The target is an SCP2 domain-containing protein from the Asgard group.

Target sequence: MEEMLGMTTKKETIEELENARKELLTEENQKDLKGWTRVVQFHFKDIDEYWHFEVNDGVPGPLVNEEADDADIRIKMDEDVFLGIMAGEINRMKAFTSGKVKVKAALKDISKLTKFM

Starting antibody Fv, numbered sequentially along each chain: VH: QVQLQESGPGLVAPSQSLSITCTVSGFSLSRYRVNWVRQPPGKGLEWLGMISGSGETDYNSALKSRLSISKDNSKSQVFLKMNSLHTDDTARYYCARTGDRSLGYWGQGTTVTVSS VL: DIVLTQSPASLSASVGETVTITCRASGNIGDNLAWYQQKQGKSPQLLVYYADELADGVPSRFSGSGSGTQYSLKINSLQPDDFGSYYCQHSGLDTVTFGGGTKLEIK

Predicted structure:
């Protein structure tokens, strides 16, 4: 089969993941991300779906619908929480402090997350 | 608790093949890369290669023609094979798990002596 | 392929001194550089990752710094237990490279 049937991730979620990934490509972000090499992973825990992309010297690669090997930055939430944050309906700081969004990353990388979430 | 332990043959003759097993516990081989690193007596650390959670491999370009890394996720084992051994292949062989672009967990290593 | 060059290859210092070991990369590796200590007969132990993040349990007298192509490991107030070999290491997306090592001898 050319494509896996029955994917559970919503189309709007994939679109917002692409928007987050592409935000890294702005000129301002590229200056701040020079030399930054990481694997970024989103885990939508309610649907048990994983998405990741590699960042190589600040440049994001394509989205991949699978769990990454040993991702450097792991972001976990329900799918609708992600959509609510991206729509401005859920405050990202409150989502983080309340545990609706969980992040595993080195402290120095946490500030970079604001560049795309 | 993350642990890695190497098991190898000890003494091997030149021109033969080396097989070493890394047995892991405390993490899933399907989610973490495992690296092989060797250290000849009195010398530095040399990366040999790795196997990813998905089973992709990459090797030290200077040794690639003689190396093969494989694994069995269900047995929690990673395998290193090296063909056409030379006495220069005498070393302590380690397996180590990647995390945060570094090797935070190492086995104790196993010494392999290549001698006739 | 990235090549890492450590200097000095060996170093003698007294207890209580401060020493610095350097690592030069052949190309920009960002902060993807780690430091290891290896005592005689033992496995390497991670000291620093992401150039300047101290691994759990490592004394604060160890510190890493650097970016781009130039990196340093600093050890303040040397203790007798600090002698051994030190290695820098780079991990890209796929491959791993080690520096040649620095042997630290305590006078």
């Amino acid at each position: 089969m050319e494509e896996m049937l029955g994917m559970t991730t919503k189309k709007e979620t994939i679109e917002e993941l692409e928007n987050a990934r592409k935000e890294l490509l702005t000129e301002e972000n590229q200056k701040d991300l020079k030399g930054w090499t990481r694997v970024v992973q989103f885990h939508f825990k309610d649907i048990d779906e994983y998405w990741h992309f590699e960042v190589n010297d600040g440049v994001p690669g394509p989205l991949v619908n699978e769990e990454a090997d040993d991702a450097d930055i792991r972001i976990k939430m329900d799918e609708d929480v992600f959509l609510g944050i991206m729509a401005g309906e859920i405050n990202r700081m409150k989502a983080f402090t309340s545990g609706k969004v969980k992040v595993k990353a080195a402290l120095k990388d946490i500030s970079k997350l604001t560049k795309f979430m | 608790q993350v642990q890695l332990q190497e098991s190898g043959p000890g003494l091997v003759a030149p021109s033969q093949s080396l097989s070493i097993t890394c047995t892991v516990s405390g993490f899933s081989l399907s989610r973490y890369r495992v690296n092989w690193v060797r250290q000849p007596p009195g010398k530095g650390l040399e990366w040999l290669g790795m196997i990813s959670g998905s089973g992709e491999t990459d090797y030290n370009s200077a040794l690639k023609s003689r190396l093969s890394i494989s694994k069995d996720n269900s047995k929690s084992q990673v395998f290193l094979k090296m063909n056409s051994l030379h006495t220069d292949d005498t070393a302590r062989y380690y397996c180590a798990r990647t995390g945060d672009r570094s090797l935070g967990y190492w086995g104790q290593g196993t010494t392999v002596t290549v001698s006739s | 392929d990235i090549v890492l060059t450590q200097s000095p290859a060996s170093l003698s210092a007294s207890v209580g001194e401060t020493v610095t070991i350097t690592c030069r990369a052949s190309g920009n590796i960002g902060d993807n550089l780690a430091w290891y200590q290896q005592k005689q007969g033992k496995s390497p132990q991670l000291l620093v990752y992401y150039a300047d993040e101290l691994a759990d349990g490592v004394p604060s007298r160890f510190s890493g710094s650097g970016s781009g192509t130039q990196y340093s490991l600093k050890i303040n107030s040397l203790q007798p237990d600090d002698f051994g070999s030190y290695y820098c290491q780079h991990s890209g997306l796929d491959t791993v490279t080690f520096g040649g090592g620095t042997k630290l001898e305590i006078k």

All structures and outcomes here are computed predictions, and none has been confirmed by experiment.

## Trial 1: S52 and E53

With heavy-chain S52->R and light-chain E53->Q, predicted binding improves. S52 hydrogen-bonds to target D69, which the arginine only grazes, while Q53 rests against target K108 as the glutamate did. Elsewhere, heavy-chain R33 gains contact with target D70. The benefit may therefore be indirect, and neither replacement can be credited alone. Both enter the running best.

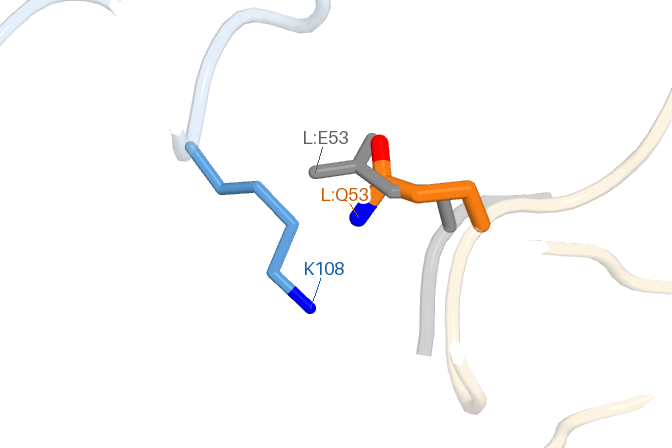
Light-chain E53->Q beside target K108, with the old side chain gray, the new one orange and the target blue. Each close-up shows one of several predicted models, with close polar atoms joined by dashes; the description keeps to bonds found in a majority of the models.

## Trial 2: R101 and N32

Combining heavy-chain R101->N with light-chain N32->S greatly decreases predicted affinity. In the running best, R101 forms salt bridges with target D70 and D72 and hydrogen-bonds to the D70 backbone, while N32 hydrogen-bonds to target R38 and the T37 backbone. The variant cannot be placed reliably, plausibly in part because a short, neutral asparagine cannot pair with the acidic patch as arginine does.

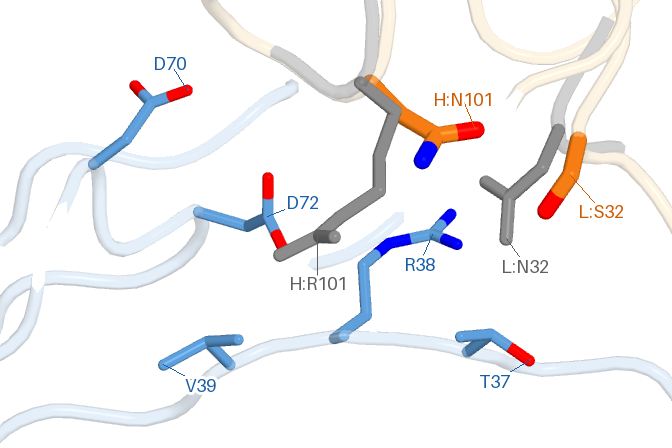
Heavy-chain R101->N and light-chain N32->S with target T37, R38, D70 and D72.

## Trial 3: S54 and Y50

Heavy-chain S54->H with light-chain Y50->D amounts to a large downgrade to modelled binding. S54 scarcely meets target D69, whereas Y50 lies against target R38 and A106 and hydrogen-bonds to D72 and, through backbone, K108. No dependable complex emerges. Losing the aromatic ring and placing an acid near target D72 are likely costs.

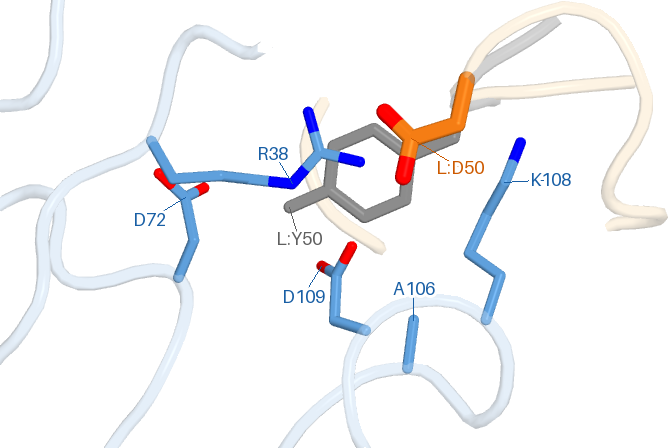
Light-chain Y50->D laid onto the earlier pose, with target R38, D72, A106 and K108.

## Trial 4: G53 and L93

It would seem that heavy-chain G53->Y and light-chain L93->I leave predicted affinity far lower. G53 makes a backbone hydrogen bond to target D69, and L93 nestles against target T37, E54 and N56. The variant's binding mode is unresolved. Tyrosine may crowd the site, or isoleucine's branching may fit poorly.

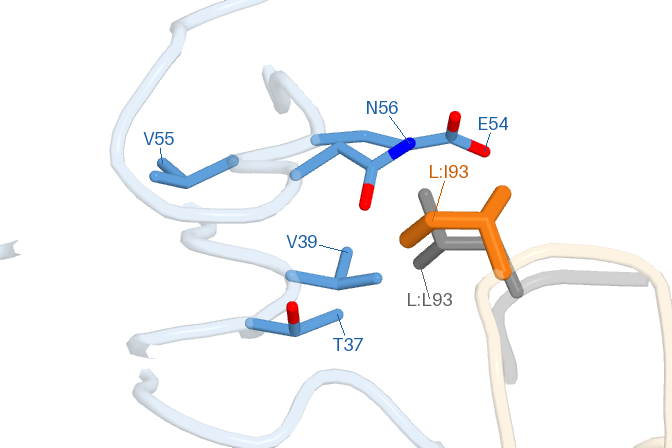
Light-chain L93->I with target T37, E54 and N56.

## Trial 5: G104 and A55

For the variant with heavy-chain G104->L and light-chain A55->E, binding is predicted to improve. Neither position holds a consistent contact with the target before or after, so the contacts do not explain the gain. Both replacements join the running best.

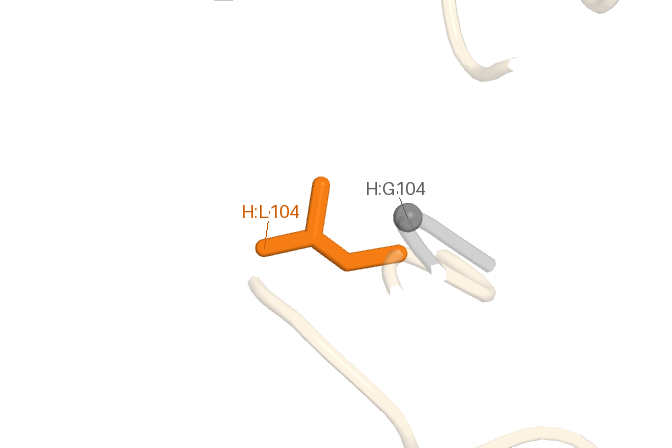
Heavy-chain G104->L, with no target residue near enough to draw.

## Trial 6: D31 and N32

Together, light-chain D31->Q and N32->S decrease computed affinity. Q31 touches target K108 but lacks the aspartate's salt bridges to R38 and K108. S32 keeps the hydrogen bond to target R38 and loses that to the T37 backbone. New contacts from light-chain N28 and G30 around target G35 apparently do not compensate. Since a complex persists with N32->S, R101->N becomes the likelier cause of the larger loss in trial 2.

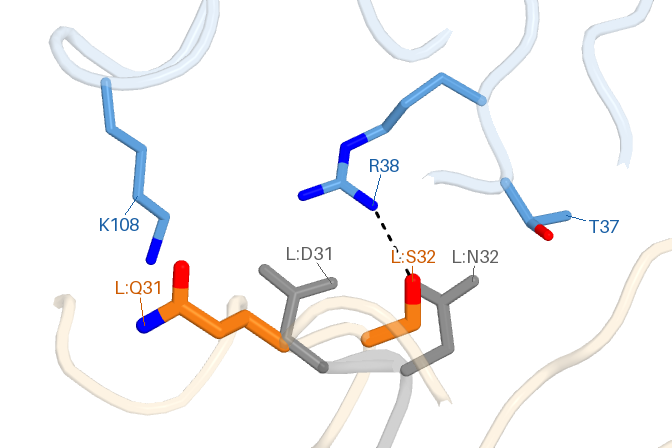
Light-chain D31->Q and N32->S with target T37, R38 and K108.

## Trial 7: R101 and D31

Heavy-chain R101->H with light-chain D31->E is best read as a severe downgrade to predicted binding. The original residues form salt bridges, R101 with target D70 and D72, and D31 with target R38 and K108. The variant has no trustworthy placement. Glutamate keeps its predecessor's charge while histidine is mostly neutral, which points toward R101, although the longer acid may also misfit.

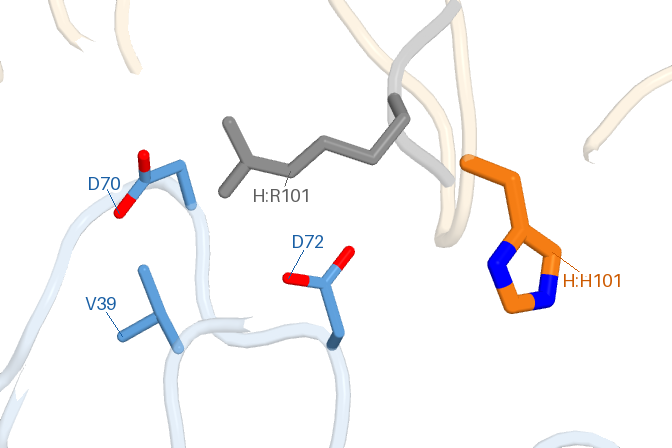
Heavy-chain R101->H laid onto the earlier pose, with target V39, D70 and D72.

## Trial 8: N32 and Y50

Light-chain N32->Q and Y50->A appear to leave modelled affinity much lower. Alanine removes the ring that lies against target R38, D72 and A106, and the longer glutamine may misalign the hydrogen bonds to target T37 and R38. Either could explain why no convincing complex is found.

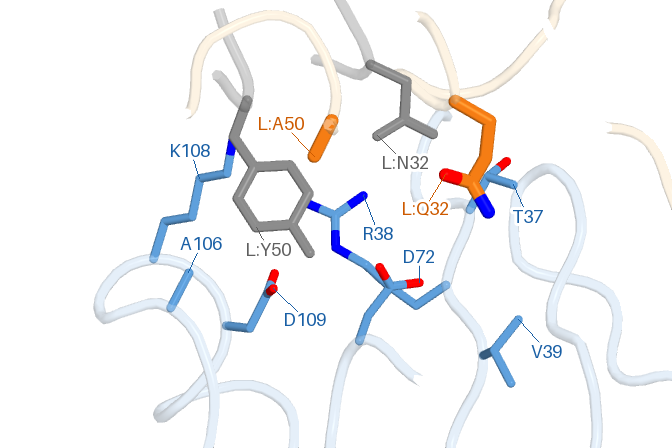
Light-chain N32->Q and Y50->A with target T37, R38, D72 and A106.

## Trial 9: R31 and Y32

With heavy-chain R31->T and Y32->R, predicted binding persists essentially unchanged. T31 still touches target E67, without the arginine's salt bridge. Y32 only skims target D69 and R74, whereas R32 brings a like charge near R74. These apparent costs seem tolerated, but the running best is retained.

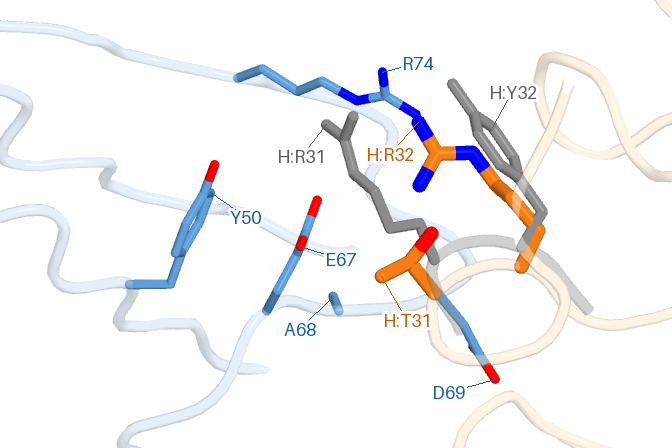
Heavy-chain R31->T and Y32->R with target E67, D69 and R74.

## Trial 10: G30 and Y50

The light-chain replacements G30->L and Y50->D sharply decrease expected affinity. The binder adopts a different pose. Position 30 trades a glancing contact with target G35 for one with K102, and D50 forms a salt bridge with target K104 in place of the tyrosine's contacts around R38 and D72. That charge pair seems a poor substitute for the original arrangement.

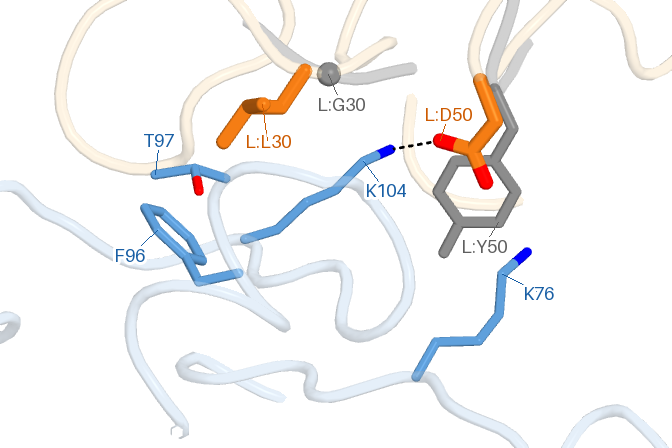
Light-chain G30->L and Y50->D, with the old binder laid onto the new pose, beside target K76, F96, T97 and K104.

## Trial 11: T98 and D100

Heavy-chain T98->I with D100->Y represents a major downgrade to computed binding. T98 hardly reaches target D69, and D100 sits near the like-charged target D72. Removing that repulsion might seem helpful, yet the variant finds no reliable pose. The old contacts do not explain this, though added bulk may disturb the loop.

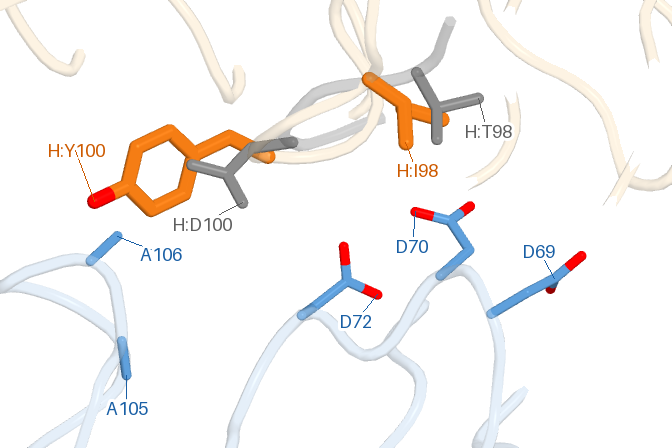
Heavy-chain T98->I and D100->Y with target D69, D70, D72 and A106.

## Trial 12: R31 and G30

Heavy-chain R31->N and light-chain G30->T seem to leave predicted affinity lower. N31 gives up the salt bridge to target E67 and merely brushes D69. T30 engages target G35, W36 and R38, where glycine only grazed G35, but light-chain D31 and Y50 lose their hold on R38. Because trial 9 tolerates losing the E67 salt bridge, disruption around target R38 is the likelier cost.

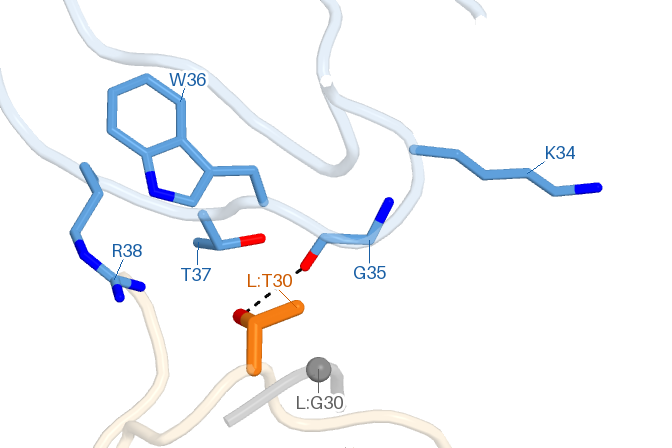
Light-chain G30->T with target G35, W36 and R38.

## Trial 13: G30 and D31

For light-chain G30->A with D31->H, modelled binding deteriorates greatly. G30 has little contact with target G35, but D31 pairs with target R38 and K108, which histidine cannot do by charge. That loss, perhaps with reduced loop flexibility, may be why the variant cannot be positioned with confidence.

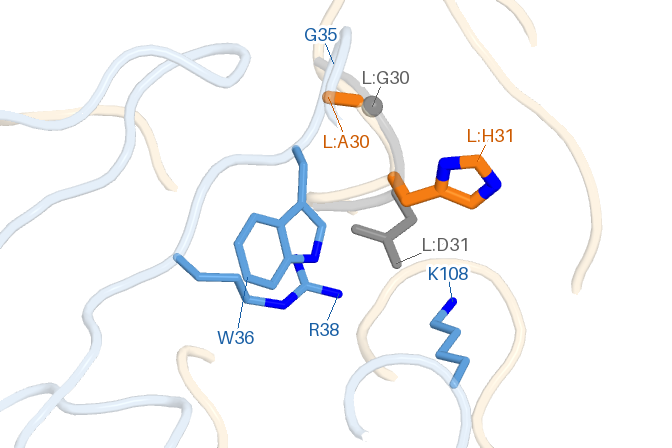
Light-chain G30->A and D31->H laid onto the earlier pose, with target G35, R38 and K108.

## Trial 14: Y32 and L93

Pairing heavy-chain Y32->W with light-chain L93->A steeply decreases predicted affinity. No well-defined complex results. Alanine is probably too small to reproduce leucine's packing against target T37, E54 and N56, and tryptophan may be too large where Y32 skirts target D69 and R74.

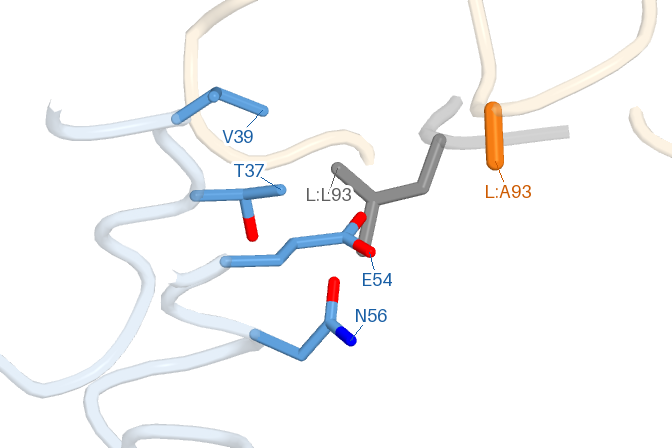
Light-chain L93->A with target T37, V39, E54 and N56.

## Trial 15: Y32 and Y50

Heavy-chain Y32->Q with light-chain Y50->V can be regarded as a large downgrade to expected binding. The variant's placement is uncertain. Y32 contacts the target only marginally, so suspicion falls on valine, which offers neither the ring nor the hydroxyl of Y50 near target R38, D72 and A106.

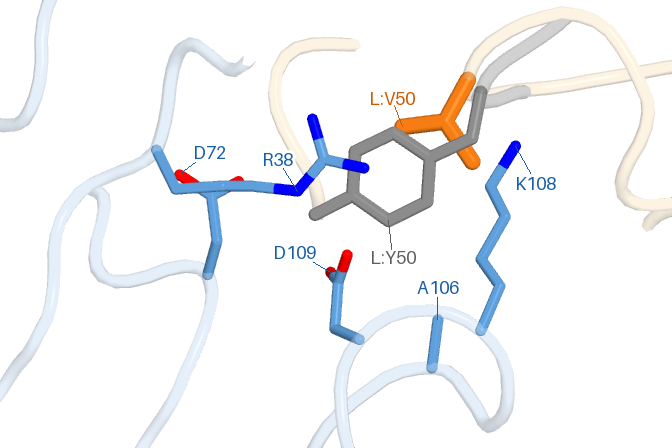
Light-chain Y50->V laid onto the earlier pose, with target R38, D72, A106 and K108.

## What the predictions favor

The best design comes from trial 5 and carries heavy-chain S52->R and G104->L with light-chain E53->Q and A55->E. It is predicted to bind far better than the starting design, through a confidently modelled interface.

Final sequence: VH: QVQLQESGPGLVAPSQSLSITCTVSGFSLSRYRVNWVRQPPGKGLEWLGMIRGSGETDYNSALKSRLSISKDNSKSQVFLKMNSLHTDDTARYYCARTGDRSLLYWGQGTTVTVSS VL: DIVLTQSPASLSASVGETVTITCRASGNIGDNLAWYQQKQGKSPQLLVYYADQLEDGVPSRFSGSGSGTQYSLKINSLQPDDFGSYYCQHSGLDTVTFGGGTKLEIK

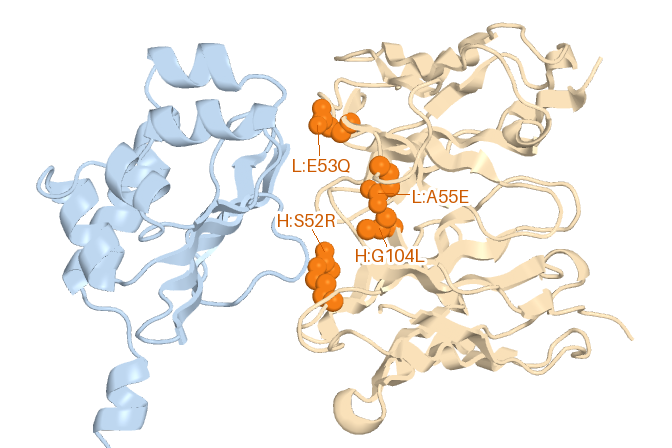
The final complex, with the target pale blue, the binder pale orange and side chains that differ from the start as orange spheres.

The predictions favor a binder that complements the target's charges, although paired replacements leave each position's contribution an inference. The acidic target residues D69, D70 and D72 call for arginines at heavy-chain 33 and 101, with glycine at heavy-chain 53 supplying a backbone hydrogen bond. The basic target residues R38 and K108 suit aspartates at light-chain 31 and 52. The light chain also does best with tyrosine at 50 for packing and hydrogen bonding, asparagine at 32 for polar contacts, and leucine at 93 for shape.

Heavy-chain 31 and 32 tolerate at least threonine and arginine together, and the gains come from peripheral or noncontacting positions. The predictions argue against neutralizing heavy-chain R101 or light-chain D31, removing the ring of light-chain Y50, reshaping light-chain L93, or adding bulk at light-chain 30 or heavy-chain 53, 98 and 100.